Student: The target is a ChrR-like cupin domain-containing protein: MEKQVTRTSEMNWKPLIEEGVKTDGIYVKILCFDPAANRTTAFLLKFEAGASYPLHSHPAGEEIFVLEGEVRSGKDELKKGDYLYMPPGSTHSVFSKTGCILLFRVPEEVVILK

The starting antibody Fv, numbered sequentially along its heavy (H:) and light (L:) chains, is: VH: QVQLQESGPGLVKPSETLSLTCTVSGFSVSDYTWHWVRQAPGKGLEWLGVIANGGGTKYNTPFTSRLTISVDTSKNQFSLKLSSVTAADTAVYYCARLDLDVIDHWGQGTLVTVSS VL: EIVLTQSPDFQSVTPKEKVTITCRASQSISYSLHWYQQKPDQSPKLLIKHADELESGIPSRFSGSGSGTDFTLTINSLEAEDAATYYCQQVYYLPLTFGQGTKLEIK

A model of the two together, with the target as the first chain:
């Protein structure tokens, strides 16, 4: 991968669309794309109030950093500045009562209960 | 009031397909993740598989070749088909709702007996 | 796959006494363990989520503790209506798995 600079203030939020998952109220900005692997490795997600992402697994793990608002994963309640690491193969779900913006780093594609 | 209700034949012949439907009331089937769990007589609970709110499925390893879970949003139902059944598939079958990472509602259960 | 081993398999208990049921996971599952109660001829009912969070509507005599591999369900001052089979369930790894169950009976 080459050096990349992404100016998120110059981007529009796009609806997150994933096969097999209802993602109403979730929007994405792509930060980093690996052309050799043909996949996104880093992105922002914006959750509207009450939005959730269902139970899913992370084959190579997942890193989440809270940029704005709050998010719940299981019993963990995270707010701006907090960081969550999900180990390879583990599952969780994501819910935001009042809305949030999250930074995601995912070395491999997320597996939705498949 | 939230309710899940299993329905289907109580008796299935060996080698045939077991087919069950779970009717959901109080919620839209497209808003949650839905599971099938079974319990053989006198035994514990066994997770069969799940269908996510957008239609994606995952099945427990012993059932990957025989199990199909599907959703019918127009009827607010999801269903299970288990092919090539044997007496070992005799069990009470439960449908269940997963809210985030917790199963918080269970159907009443329906006994399916596999017998000649 | 995560194996959950409950202890004891069966216990005959006296009303008003404290009951402790354990669940051991074959590898760490963090706090991602739930407890269910199943009375005879009924479907399971959620008691405790995330190891130690009491579900709304469940009597406060029920409590849970633990993380990692060792978890405990406690019933302080057992009541006759608590005669049931209790299951732990993990949701940290697929496939989702349950413990083998602990049956409590009233003496």
């Amino acid at each position: 991968m080459e050096k990349q600079v992404t100016r998120t203030s110059e981007m529009n939020w796009k609806p997150l669309i994933e096969e097999g998952v209802k993602t109403d109220g979730i929007y994405v900005k792509i930060l980093c794309f690996d052309p050799a692997a043909n996949r996104t490795t880093a992105f922002l997600l914006k959750f509207e109030a009450g939005a959730s992402y269902p139970l899913h697994s992370h084959p190579a793990g997942e890193e989440i950093f809270v940029l704005e608002g709050e998010v719940r994963s299981g019993k963990d309640e995270l707010k701006k500045g907090d960081y969550l690491y999900m180990p390879p193969g583990s599952t969780h779900s994501v819910f935001s009562k009042t809305g949030c913006i999250l930074l995601f780093r995912v070395p491999e594609e997320v597996v939705i209960l498949k | 009031q939230v309710q899940l209700q299993e329905s289907g034949p109580g008796l299935v012949k060996p080698s045939e397909t077991l087919s069950l439907t779970c009717t959901v009331s109080g919620f839209s089937v497209s808003d949650y993740t839905w599971h099938w769990v079974r319990q053989a007589p006198g035994k514990g609970l066994e997770w069969l598989g799940v269908i996510a709110n957008g239609g994606g499925t995952k099945y427990n390893t012993p059932f990957t070749s025989r199990l199909t879970i599907s959703v019918d949003t127009s009827k607010n139902q999801f269903s299970l088909k288990l092919s090539s059944v044997t007496a070992a598939d005799t069990a009470v079958y439960y449908c269940a709702r997963l809210d985030l990472d917790v199963i918080d509602h269970w159907g009443q259960g329906t006994l399916v007996t596999v017998s000649s | 796959e995560i194996v959950l081993t409950q202890s004891p398999d069966f216990q005959s208990v006296t009303p008003k006494e404290k009951v402790t049921i354990t669940c051991r996971a074959s590898q760490s599952i963090s706090y991602s363990l739930h407890w269910y109660q199943q009375k005879p001829d009924q479907s399971p009912k959620l008691l405790i989520k995330h190891a130690d969070e009491l579900e709304s509507g469940i009597p406060s005599r029920f409590s849970g503790s633990g993380s990692g591999t060792d978890f405990t369900l406690t019933i302080n001052s057992l009541e006759a209506e608590d005669a049931a089979t209790y299951y732990c369930q993990q949701v940290y790894y697929l496939p989702l798995t349950f413990g083998q169950g602990t049956k409590l009976e009233i003496k």

Tutor: Every structure and outcome here is a computed prediction, untested by experiment.

Student: Is the L:Y93R candidate worse at binding than the starting design?

Tutor: Yes, it is predicted to be far worse. In CDR-L3, L:Tyr93 lies against target Gly89 and Ser90, whereas with arginine the antibody cannot be placed reliably. A flat ring probably covers these small residues better than a flexible, charged chain.

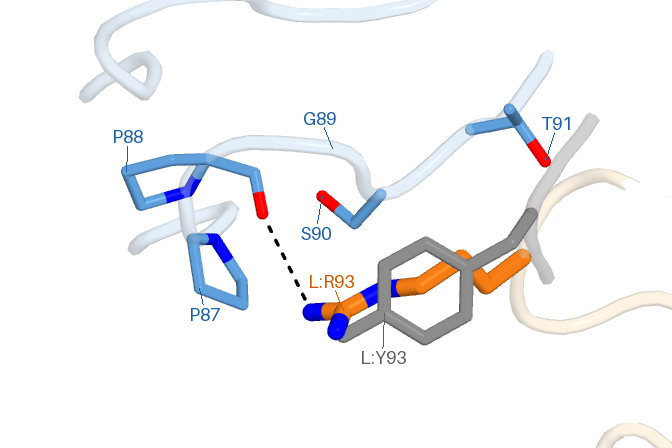
L:Y93R beside target Gly89 and Ser90, with the old side chain gray, the new one orange and target residues blue. Only one of the repeated predictions is pictured each time, with dashes for its possible hydrogen bonds; a bond that most other predictions lack is treated as absent in the text.

Student: Imagine changing only H:N53D. How would affinity compare?

Tutor: Predicted affinity is much lower. In CDR-H2, H:Asn53 rests against target Lys22 and hydrogen-bonds to its backbone. The aspartate candidate has no dependable pose, perhaps because aspartate cannot donate that bond, however attractive the nearby lysine seems.

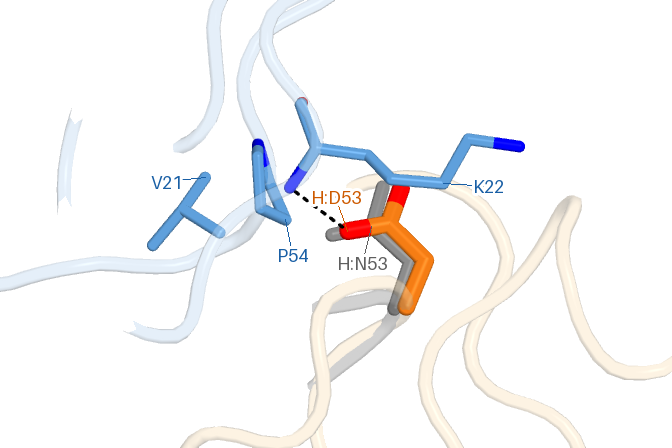
H:N53D near target Val21, Lys22 and Pro54.

Student: Should we consider L:L94F a downgrade?

Tutor: No, a predicted upgrade, and it becomes the working design. L:Leu94 in CDR-L3 only grazes target Thr91, while phenylalanine settles against target Leu55, Thr91 and Leu113. The larger ring seems to bury nonpolar surface that leucine misses.

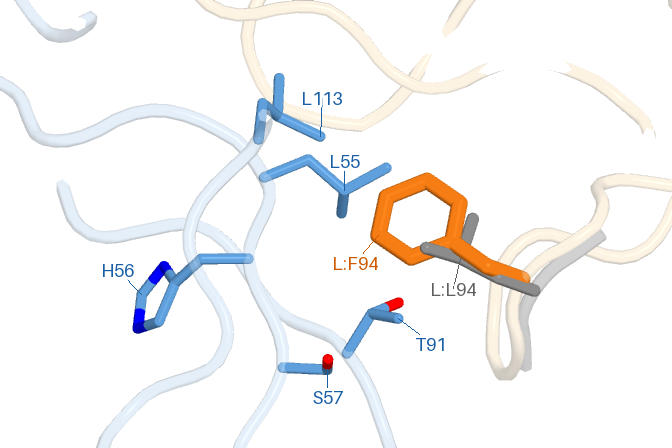
L:L94F among target Leu55, Thr91 and Leu113.

Student: Is H:G55H worth pursuing for binding?

Tutor: No, it is expected to bind far worse. H:Gly55 in CDR-H2 forms a backbone-to-backbone hydrogen bond with target Gly20, and histidine leaves the binding arrangement uncertain. The loops may approach too closely for a side chain, or need glycine's flexibility.

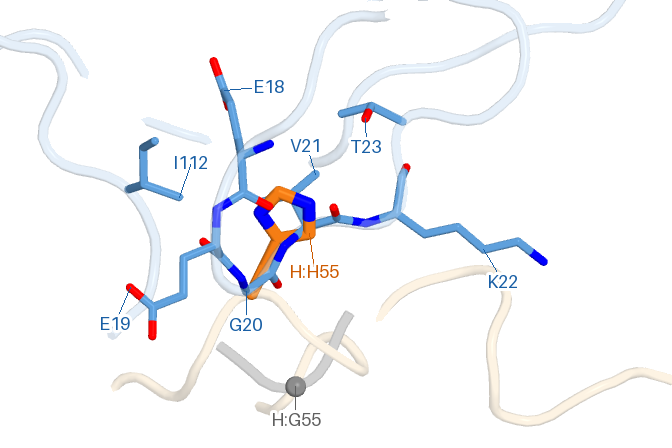
H:G55H laid onto the earlier design's pose, near target Glu19, Gly20 and Val21.

Student: Would you classify H:L98M as affinity-enhancing, affinity-reducing or neutral?

Tutor: Affinity-enhancing in the predictions, so it joins the working design. Both side chains at this CDR-H3 position contact target Leu55. Elsewhere, H:Thr33 now meets target Pro54, and L:Tyr31 gains a hydrogen bond to the backbone of target Asp76. Flexible methionine may keep the hydrophobic contact while letting the interface settle.

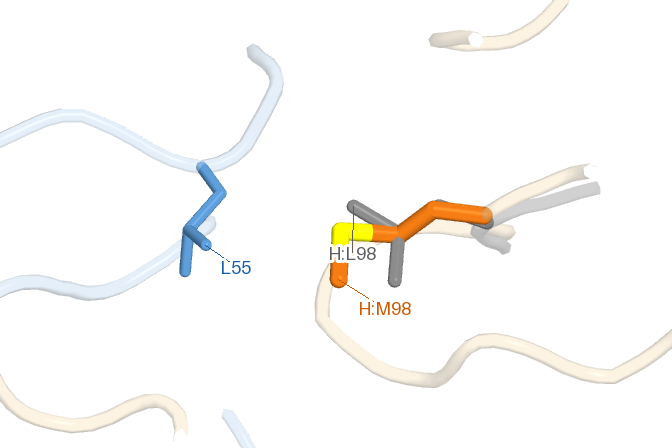
H:L98M beside target Leu55.

Student: Would H:D101Y outcompete the working design?

Tutor: No, it is predicted to lose badly. H:Asp101 in CDR-H3 only brushes target Leu55, Gly74 and Ser93, yet tyrosine yields no trustworthy complex. Such faint contacts don't explain the loss, though aspartate might support the loop's shape.

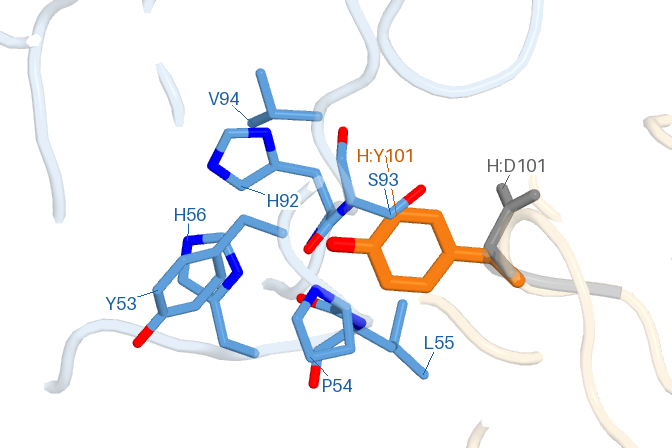
H:D101Y superimposed on the earlier design's pose, near target Leu55, His92 and Ser93.

Student: Is H:G54Y with L:Y31R worse at binding than the working design?

Tutor: Yes, worse by prediction. In CDR-H2, H:Tyr54 trades glycine's backbone hydrogen bond to target Gly20 for packing against Gly20, Val21 and Lys22, and neighboring H:Gly55 loses its bond too.

In CDR-L1, L:Tyr31 lies along target Gly74, Lys75 and Asp76, hydrogen-bonding to that stretch. Arginine keeps only the Lys75 contact, bringing like charges together, although L:Glu53 gains a salt bridge to that lysine. Either mutation could be responsible.

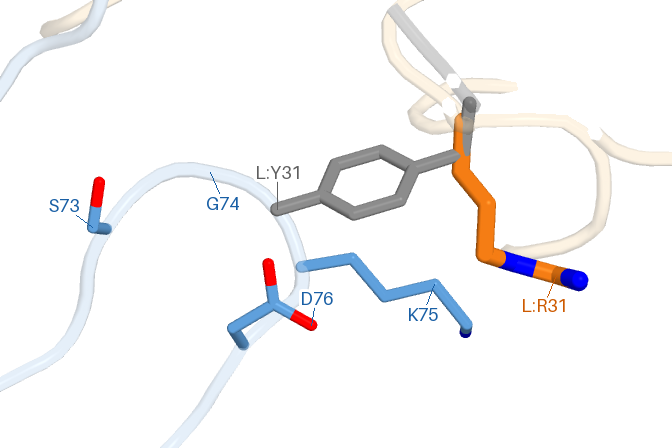
L:Y31R beside target Gly74, Lys75 and Asp76.

Student: Suppose the only differences are H:G55N and H:L100V. How would affinity compare?

Tutor: Computed affinity falls steeply, and no clear pose emerges. The working design has H:Gly55 bonded to target Gly20, and H:Leu100 of CDR-H3 against target Ser93 and Phe95. Losing glycine may suffice, as with histidine, but shorter valine could also weaken the packing.

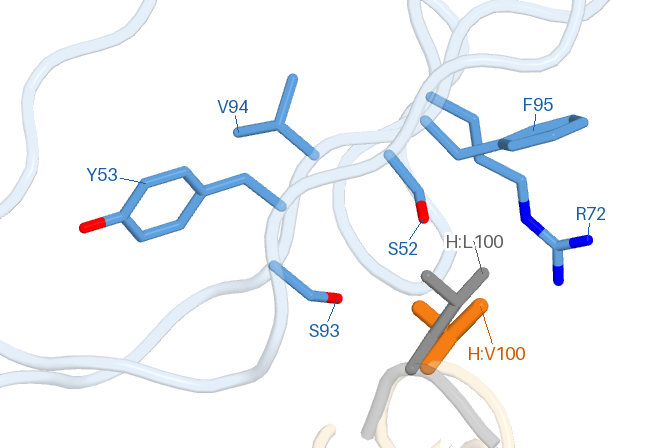
H:L100V near target Ser93 and Phe95.

Student: Does L:V91P with L:Y93F count as a downgrade?

Tutor: Yes, a large predicted downgrade, which the contacts don't explain. In CDR-L3, L:Pro91 keeps valine's backbone hydrogen bond to target Thr91, and L:Phe93 still covers target Gly89 and Ser90. Proline might strain the loop, or the tyrosine hydroxyl might matter.

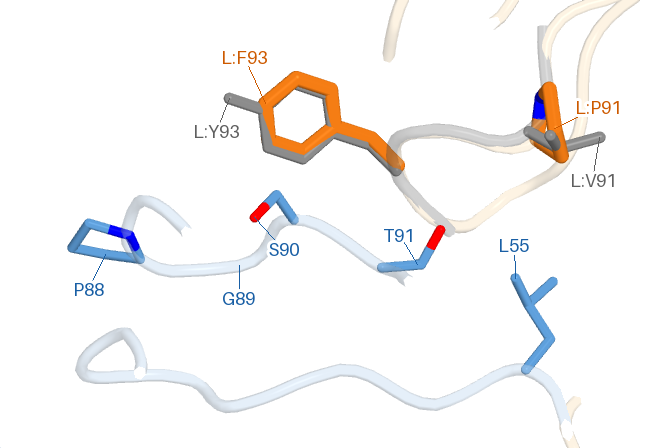
L:V91P and L:Y93F near target Gly89, Ser90 and Thr91.

Student: Is the candidate with H:D101L and L:E53Q worth pursuing?

Tutor: No, its modelled binding is far worse, with no reliable placement. Beforehand, H:Asp101 only skims target Leu55, Gly74 and Ser93, and L:Glu53 in CDR-L2 hardly reaches target Lys75. Both mutations remove a negative charge. H:D101Y casts suspicion on losing the aspartate, but this pair cannot separate the effects.

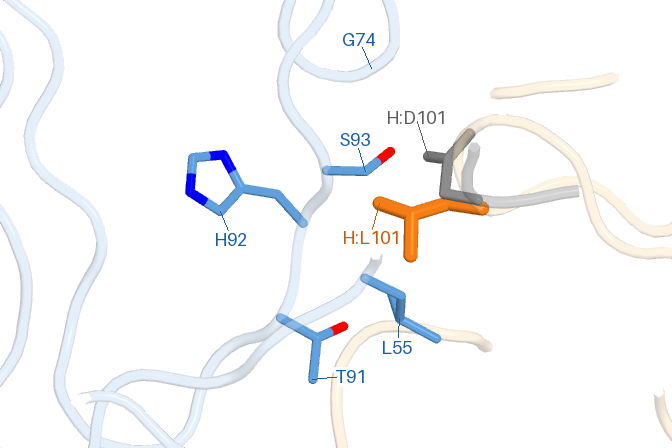
H:D101L near target Leu55, Gly74 and Ser93.

Student: Is H:A52L with L:Y92F affinity-enhancing, affinity-reducing or neutral?

Tutor: It is predicted to enhance affinity, and both mutations enter the working design. In CDR-H2, H:Ala52 grazes target Gly20, while leucine also lightly reaches target Val21, Pro54 and Leu55. In CDR-L3, L:Phe92 preserves tyrosine's packing against target Met86 and Ser90 and its backbone bonds to Thr91.

Meanwhile, H:Thr33 loses its packing with target Pro54, and L:Phe94 with target Ser57. Extra nonpolar coverage may help, but neither mutation can be credited alone.

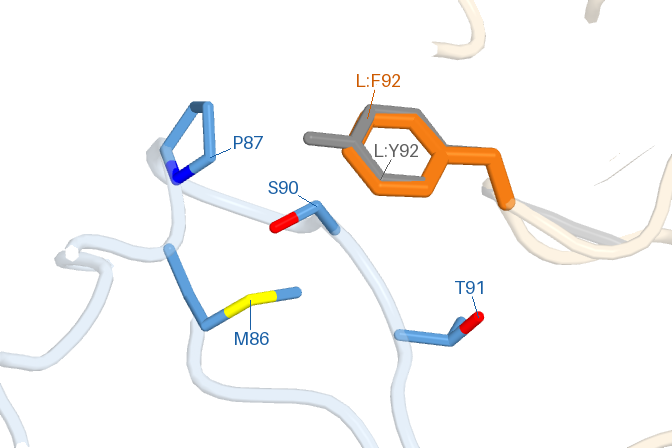
L:Y92F beside target Met86, Ser90 and Thr91.

Student: Would L:L96I outcompete the working design?

Tutor: Plausibly not; they look evenly matched in the predictions, so leucine stays. Either residue at this CDR-L3 position just brushes target Leu55, which may explain the tolerance. L:Phe94 regains its contact with target Ser57, without evident benefit.

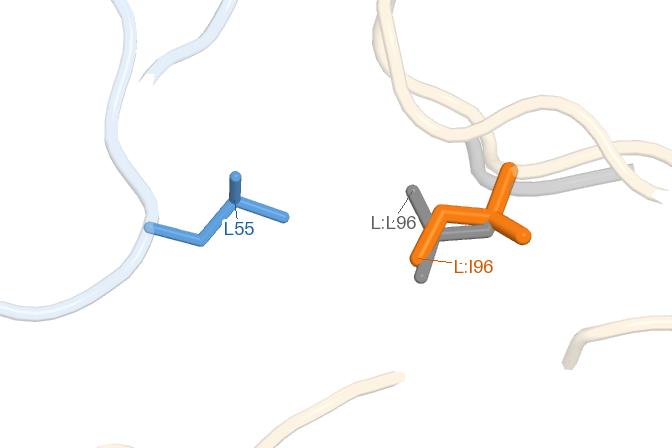
L:L96I beside target Leu55.

Student: Does H:N53F bind worse than the working design?

Tutor: Yes, it is expected to bind worse. Phenylalanine lies against target Lys22 and Pro54, and bonds to the lysine's backbone through its own backbone. Since aspartate also loses here, asparagine's small, neutral amide seems to offer something that added packing cannot replace.

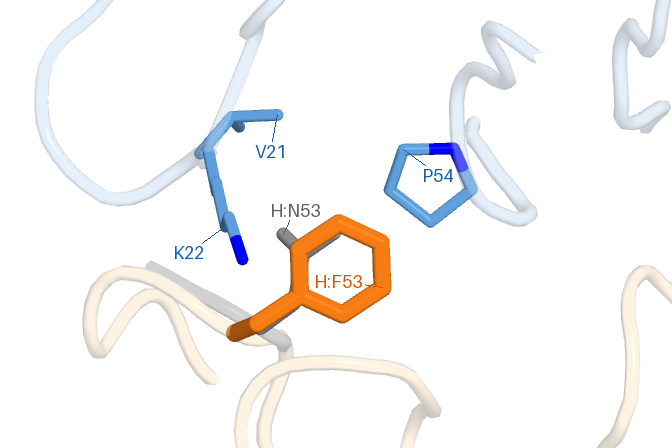
H:N53F near target Lys22 and Pro54.

Student: Picture a version differing only by H:D31N. Where would its affinity stand?

Tutor: Predicted affinity is roughly unchanged, and the working design keeps aspartate. H:Asp31 in CDR-H1 forms a salt bridge with target Lys22, which asparagine scarcely contacts, while L:Phe94 picks up target Ser57. The bridge apparently adds little, perhaps because water competes for both charges.

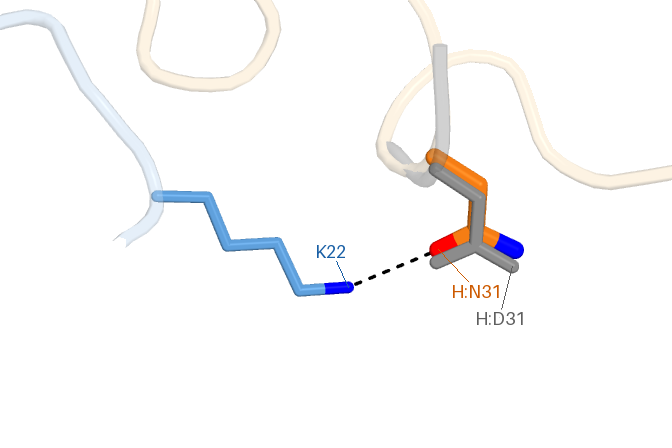
H:D31N beside target Lys22.

Student: Should H:L100D with L:Y31W be considered a downgrade?

Tutor: Yes, a severe one by prediction, with no convincing bound arrangement. In the working design, H:Leu100 meets target Ser93 and Phe95, and L:Tyr31 now simply leans on target Lys75. A charge beside that phenylalanine is probably costly, and tryptophan may be too bulky, but their effects aren't isolated.

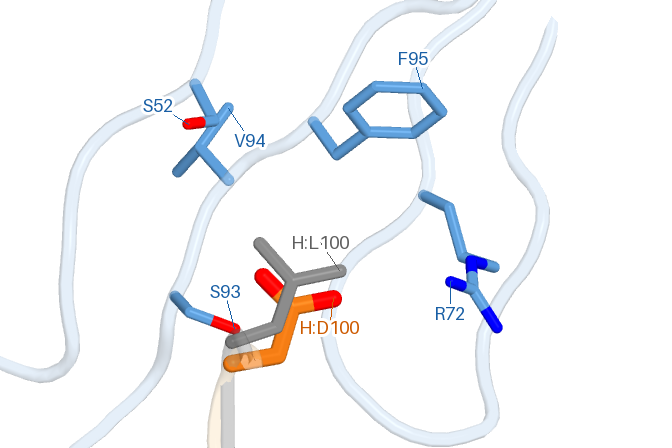
H:L100D laid onto the earlier design's pose, near target Ser93 and Phe95.

Student: Which candidate ranks highest overall?

Tutor: The one carrying H:A52L, H:L98M, L:Y92F and L:L94F. It is predicted to bind far better than the start, with a confidently modelled interface: VH: QVQLQESGPGLVKPSETLSLTCTVSGFSVSDYTWHWVRQAPGKGLEWLGVILNGGGTKYNTPFTSRLTISVDTSKNQFSLKLSSVTAADTAVYYCARMDLDVIDHWGQGTLVTVSS VL: EIVLTQSPDFQSVTPKEKVTITCRASQSISYSLHWYQQKPDQSPKLLIKHADELESGIPSRFSGSGSGTDFTLTINSLEAEDAATYYCQQVFYFPLTFGQGTKLEIK

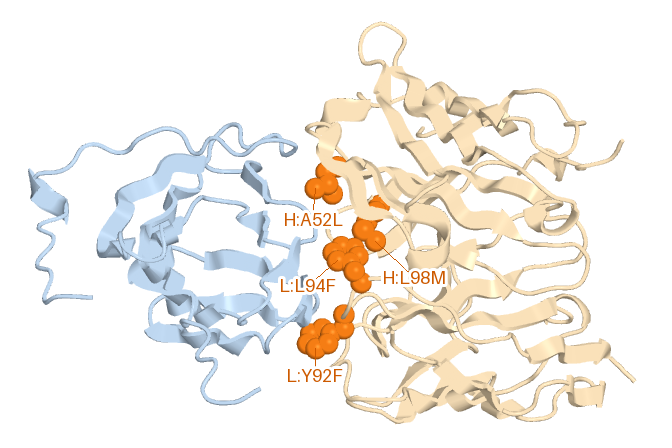
The whole final complex, with the target pale blue, the binder pale orange and side chains that differ from the start as orange spheres.

Student: So what does this target want from a binder?

Tutor: The predictions favor nonpolar side chains around target Leu55, especially H:Met98 and L:Phe94, with H:Leu52 and L:Phe92 supported as a pair. Along target Gly89 to Thr91, they favor CDR-L3 rings, including L:Tyr93, and backbone hydrogen bonds from L:Val91 and L:Phe92. The target loop from Gly20 to Lys22 suits the amide of H:Asn53 and the bare backbones of H:Gly54 to H:Gly56.

The best design also keeps H:Leu100 against target Phe95, and surrounds target Lys75 with L:Tyr31, L:His50 and the acidic L:Asp52 and L:Glu53, though none of these is varied alone.

The predictions argue against adding side chains to the CDR-H2 glycines, particularly H:Gly55, against aspartate at H:Asn53 or arginine at L:Tyr93, and against replacing H:Asp101 with a larger, more hydrophobic residue, however little it touches the target.